# Substitutions in a minibinder against a DUF1491 family protein

The target is a DUF1491 family protein.

Target sequence: MAALRSDLWCSAFVRRHNDLGNMCVVSRRGDPIAGQVFIEVDHLDGTVSLFTPAPMAGREGNEAALVFQRRFRRVEPAKVLERIQQEIKFDPDLWVLSLDLRGEDPGIELGAASKI

Starting binder sequence: MRELRTLSGRRVRYDPEARTLSVEEDGETVTVPVEVIDERVFPLEEEGVRIISLDLRLPDGREFQFRLRERRAAQ

Nothing here is measured: all structures and outcomes are computed predictions.

## Trial 1: R40M and Q65Y

Together, R40M and Q65Y rank worse than the starting design, which remains the incumbent. Binder R40, on a strand, lies against target M56. Binder Q65, in a loop, hydrogen-bonds through its backbone to target Q36 and also bonds to the backbone of target P53 and A54. The variant cannot be placed confidently. Both substitutions reduce polarity, but their effects are not separable here.

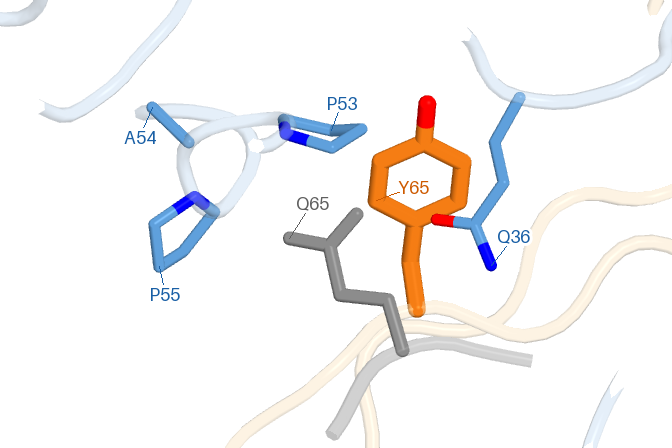
Q65Y near target Q36, P53, A54 and P55, with the old side chain gray, the new one orange and target residues blue. The close-ups each come from a single predicted structure, whose polar contacts are dashed; the text follows the consensus of the predictions, so the two can differ.

## Trial 2: L44Y

L44Y ranks about the same as the incumbent and is not kept. Leucine in this binder loop only grazes target I33 and A34, whereas the larger tyrosine settles against I33. That extra nonpolar contact is apparently too little to matter alone.

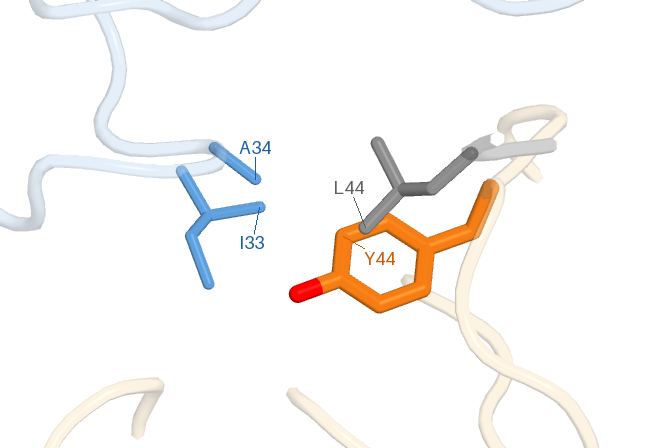
L44Y beside target I33 and A34.

## Trial 3: Q65A

With Q65A, the design ranks worse, so glutamine stays. The model finds no reliable pose for the variant. Alanine's methyl group cannot hydrogen-bond, which suggests that glutamine's reach to the backbone of target P53 and A54 helps seat this incumbent.

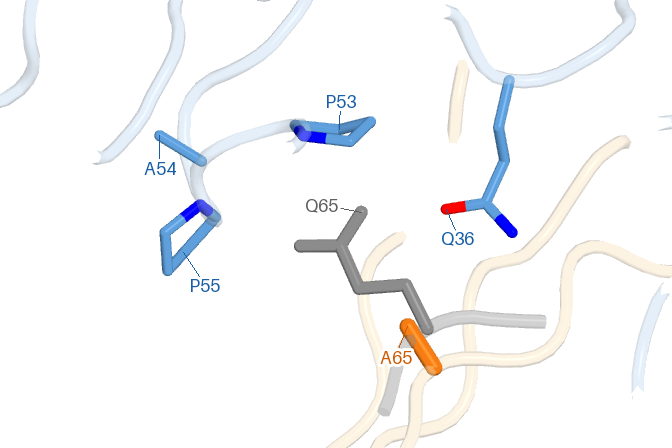
Q65A with target Q36, P53, A54 and P55.

## Trial 4: V41N

V41N leaves the ranking essentially unchanged and is set aside. The binder's strand valine has no consistent target contact, and asparagine merely brushes target E63, so the new polar group seems to have little to work with.

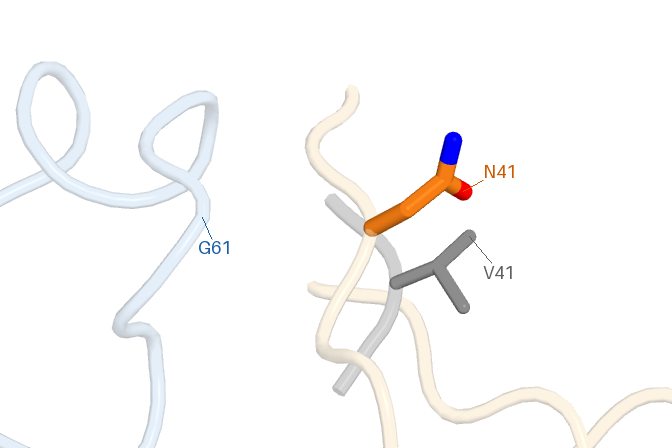
V41N near target G61.

## Trial 5: F42I

F42I ranks roughly level with the incumbent, which stands. On the same binder strand, a glancing contact with target E63 gives way to one with target M56, while binder E47 comes against target R5. The aromatic ring appears dispensable here.

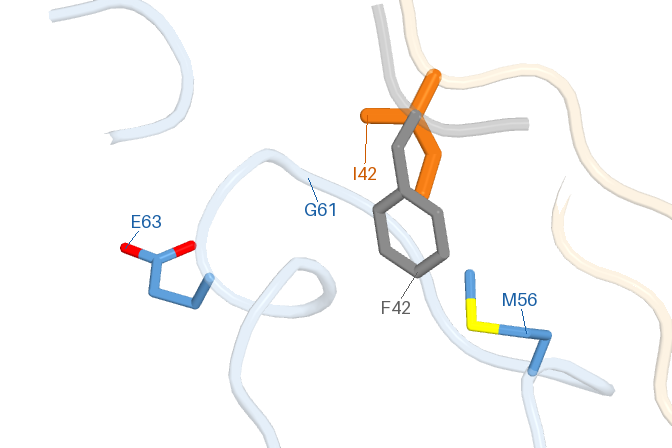
F42I alongside target M56, G61 and E63.

## Trial 6: P43I

The ranking hardly moves with P43I, and proline is retained. This binder loop residue only skims target A2 and A3. The isoleucine variant's placement is uncertain, so contacts cannot explain the tie.

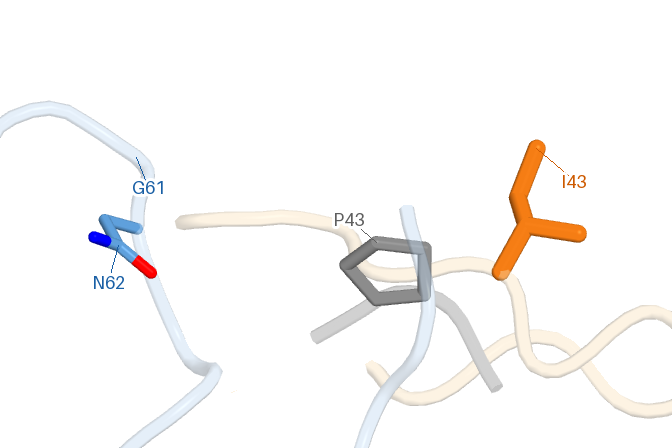
P43I near target G61 and N62.

## Trial 7: L44Y and E45P

L44Y combined with E45P ranks better, and both enter the incumbent. Where leucine made only light contact, binder Y44 lies against target A3, R5, I33 and A34 and hydrogen-bonds to the backbone of target L4. Binder P45 meets target A2 more fully than glutamate did. Elsewhere, binder D38 gains target M56, and binder Q65 shifts its packing from target P53 to Q36.

Since L44Y alone makes no real difference, the gain needs E45P, either by itself or in partnership. Proline restricts the backbone and may hold the loop where tyrosine can engage.

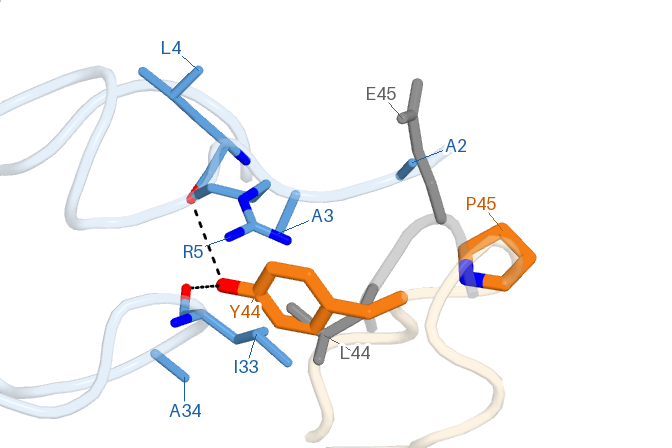
L44Y and E45P with target A2, A3, L4, R5, I33 and A34.

## Trial 8: R10E and R67M

Pairing R10E with R67M gives a design that ranks far worse, and neither is kept. Both binder arginines sit on strands: R10 rests on target P92, while R67 lies along target Q36 and hydrogen-bonds to the backbone of target A34. No dependable pose emerges. Methionine's side chain cannot donate that bond, and the more negative charge may suit a site containing target D91 and D93 poorly. Either substitution could be responsible.

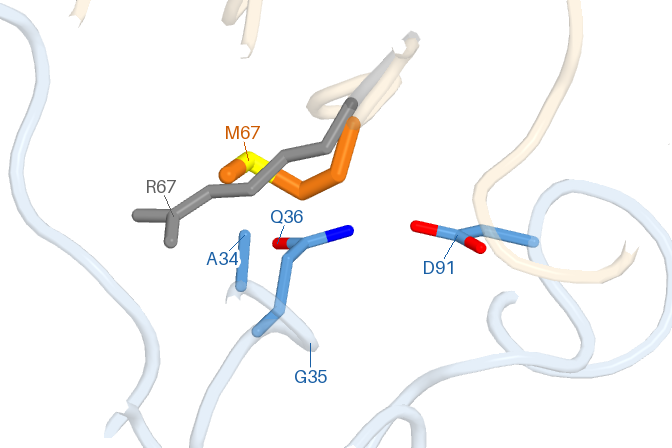
R67M, laid onto the earlier design's pose, near target A34, G35, Q36 and D91.

## Trial 9: R67T

On its own, R67T ranks worse and is dropped. The variant has no clear placement, but threonine is probably too short to run past target Q36 and reach the backbone of target A34 as arginine does. This isolates binder R67 as a contributor.

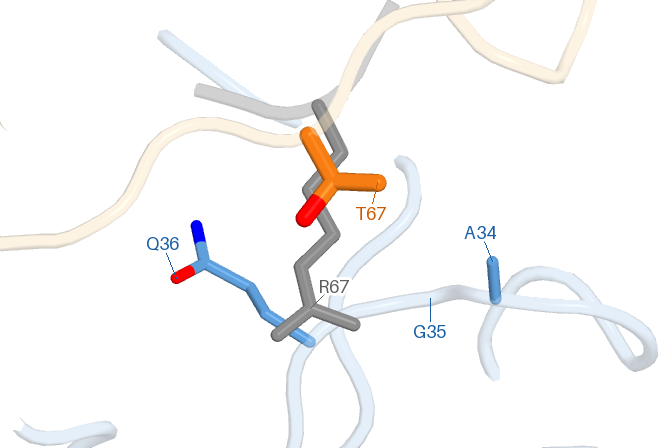
R67T beside target A34, G35 and Q36.

## Trial 10: Y44D and Q65T

Y44D with Q65T ranks far worse, leaving the incumbent in place. Aspartate puts a small, charged group where the binder's ring covers target A3, R5, I33 and A34. Threonine may fall short of the target A34-distant backbone site at A54 that glutamine bonds to. Both explanations are plausible, but the model cannot settle on a pose and neither substitution is isolated.

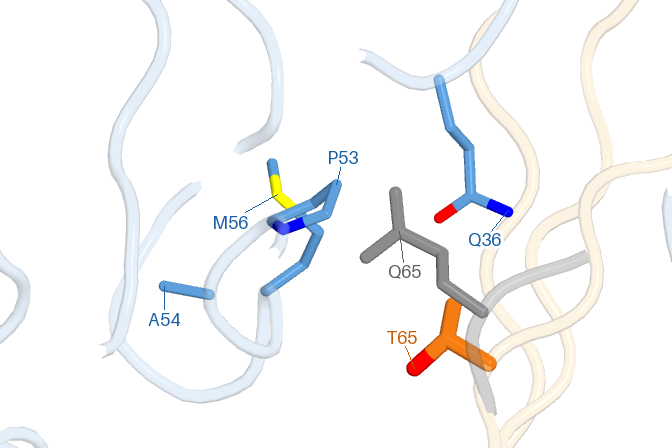
Q65T with target Q36, P53, A54 and M56.

## Trial 11: F64V

F64V ranks about even and is not adopted. From its strand, binder F64 covers E87 and F90 on a target helix, while the smaller valine keeps only F90. Binder R62 gains a salt bridge to target E87 but also approaches the like-charged target R83. Binder D38 loses target M56, and binder E63 loses its backbone hydrogen bond to target R83. These changes may roughly cancel.

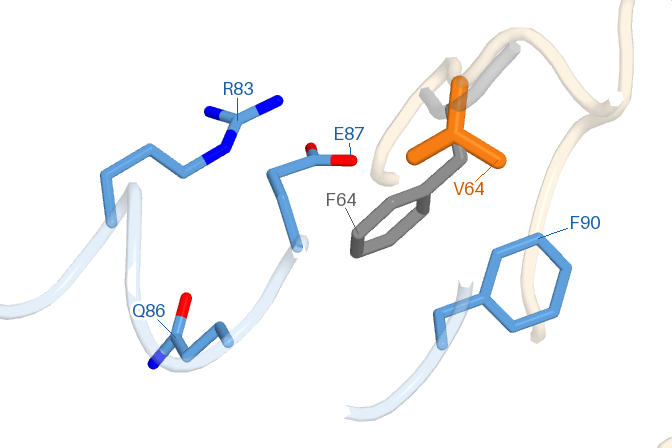
F64V facing target R83, Q86, E87 and F90.

## Trial 12: R40M

R40M alone ranks worse, so arginine remains. In the incumbent, binder R40 both lies against target M56 and forms a salt bridge with target E63. The variant's pose is unresolved, but methionine offers similar nonpolar length without the charge, pointing to the salt bridge as the likely loss.

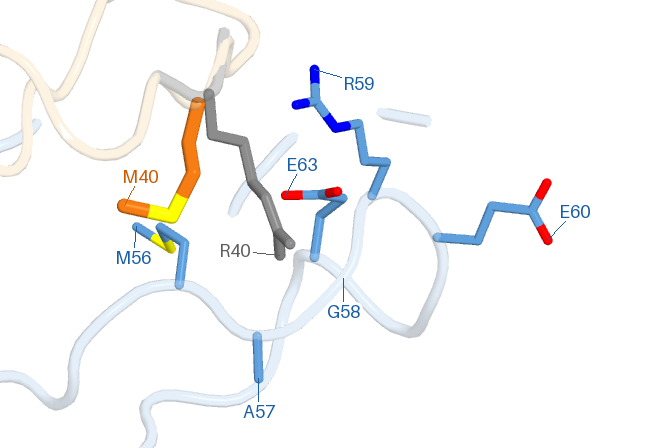
R40M, laid onto the earlier design's pose, near target M56, R59, E60 and E63.

## Trial 13: F42H

F42H makes no appreciable difference to the ranking, and phenylalanine stays. Binder F42 now contacts target M56 and E63, whereas the smaller, more polar histidine just grazes M56. As with isoleucine, the result suggests that little depends on this side chain.

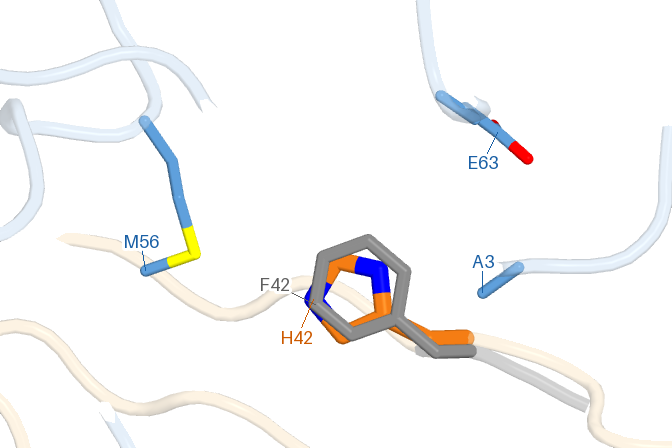
F42H with target A3, M56 and E63.

## Trial 14: L7I and Q65A

The combination of L7I and Q65A ranks worse and is discarded. Binder L7, in a loop, nestles against target D31, A34 and D93, with a backbone hydrogen bond to D93. Isoleucine's branching could disturb that fit, though there is no trustworthy pose to check. Q65A removes the amide that reaches target A54 and already ranks worse alone in trial 3, so L7I may not be at fault.

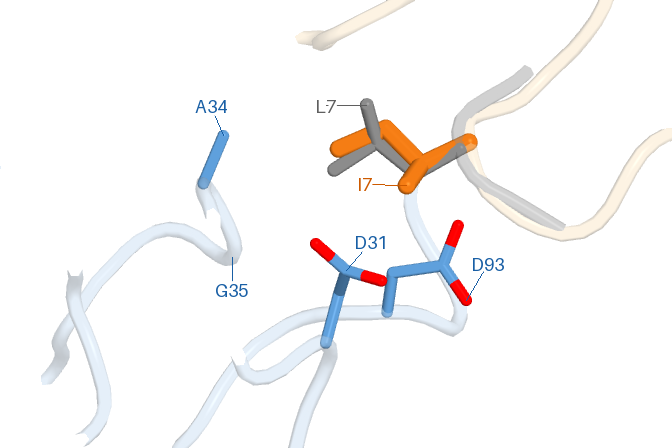
L7I among target D31, A34, G35 and D93.

## Trial 15: F66P

F66P ranks far better and becomes the incumbent. Phenylalanine in this binder loop touches target F90 and D91, and proline keeps only F90. However, neighbouring binder R67 gains a backbone hydrogen bond to target D91, binder T6 meets target P92, and binder L21 meets target F90 as binder L56 leaves it.

Proline may fix the loop in a shape that aligns the next strand with the target. Binder Q65 loses its packing against target Q36 and its bond to target A54, so those contacts appear unnecessary in this arrangement.

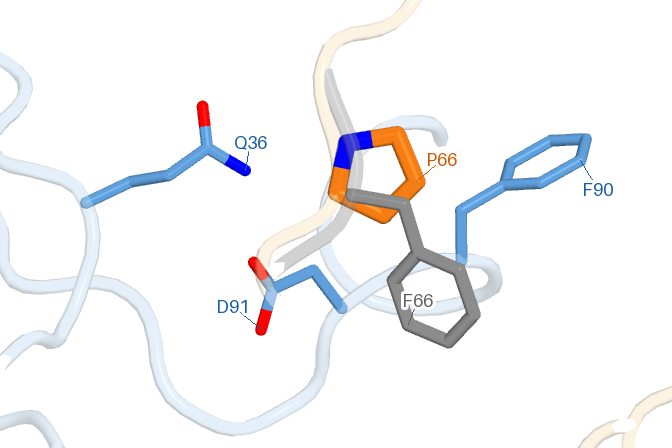
F66P beside target Q36, F90 and D91.

## Trial 16: V23F and D38F

With V23F and D38F, the design ranks better, and both strand substitutions carry forward. Binder V23 brushes target K89, and F23 still only skims K89 and F90. Binder F38 gives up aspartate's hydrogen bond to the backbone of target A57 but covers both M56 and A57. Matching a ring to that nonpolar patch is the more visible explanation, although neither substitution is tested alone.

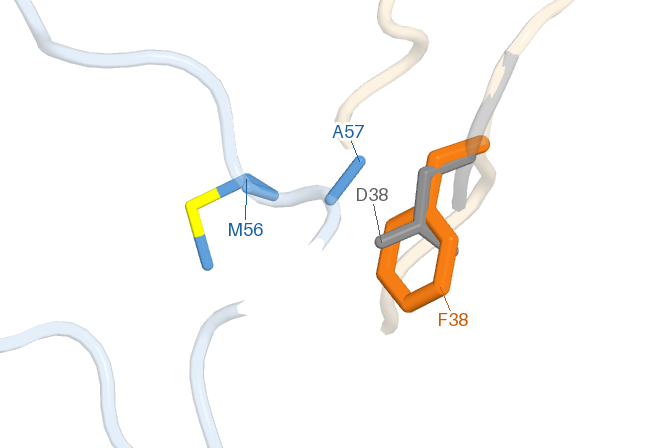
D38F against target M56 and A57.

## Trial 17: S8T and R67W

S8T plus R67W ranks far worse, and the incumbent holds. Binder S8, in a loop, hydrogen-bonds to target D93, while binder R67 links target A34, Q36 and D91. The variant cannot be positioned reliably. Threonine's extra methyl might crowd the loop, and rigid tryptophan is a poor mimic of flexible, charged arginine. Trial 9 makes R67W a suspect without clearing S8T.

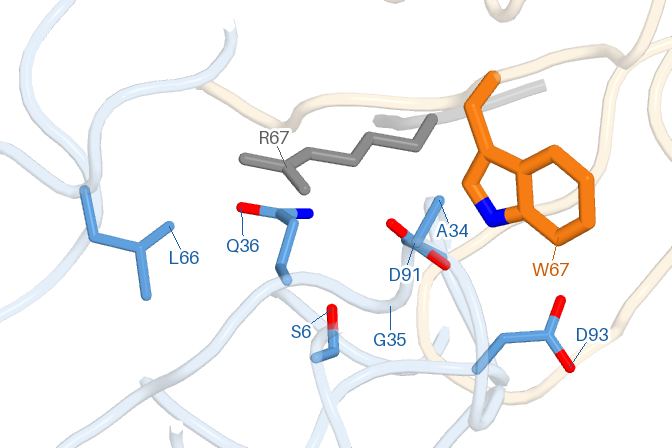
R67W, laid onto the earlier design's pose, near target A34, Q36, D91 and D93.

## Trial 18: I51L

I51L ranks better and is kept. Both side chains reach from a binder strand to target A34. Nearby, binder P45 moves from target A2 to I33, and binder Y44 loses target A3 and A34. Leucine's different branching may ease the local fit, but the contacts do not clearly explain the gain.

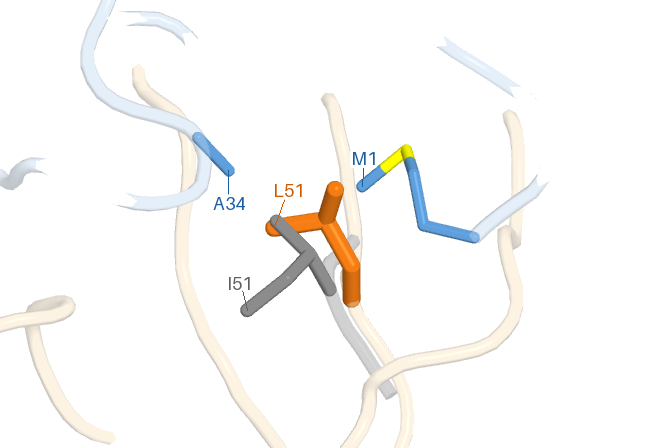
I51L near target M1 and A34.

## The final design and what the predictions favor

The best design carries V23F, D38F, L44Y, E45P, I51L and F66P. It ranks far better than the start and has a confidently predicted interface.

Final binder sequence: MRELRTLSGRRVRYDPEARTLSFEEDGETVTVPVEVIFERVFPYPEEGVRLISLDLRLPDGREFQPRLRERRAAQ

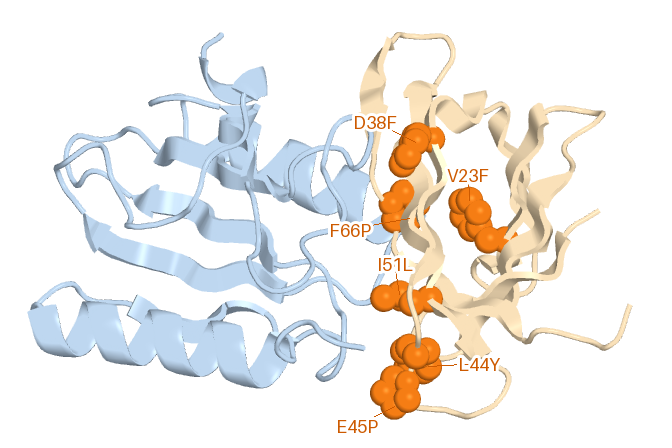
The final complex, with the target pale blue, the binder pale orange and side chains that differ from the start as orange spheres.

The predictions favor nonpolar cover over several target patches. Binder L21, V32, L58 and F64 gather around target F90, and binder F38 lies over target M56 and A57. Binder Y44 and P45 meet target I33, while leucines at binder positions 7 and 51 meet target A34. Proline is strongly favored at binder position 66 and also helps at 45 alongside Y44, probably by shaping the loops.

Among the binder's polar side chains, the clearest preferences are arginine at 40, facing target E63, and arginine at 67, reaching the backbone of target A34. Glutamine is favored at binder position 65, although every test of it precedes F66P. Binder S8 and D55 add modelled hydrogen bonds to target D93 and the target M56–A57 backbone respectively, but their individual value is untested.

The substitutions tried at binder positions 41, 42, 43 and 64 change little. For predicted binding, avoid replacing binder R40 or R67 with neutral residues or shortening Q65, and be wary of acidic residues at binder positions 10 and 44, which appear only in pairs that rank far worse.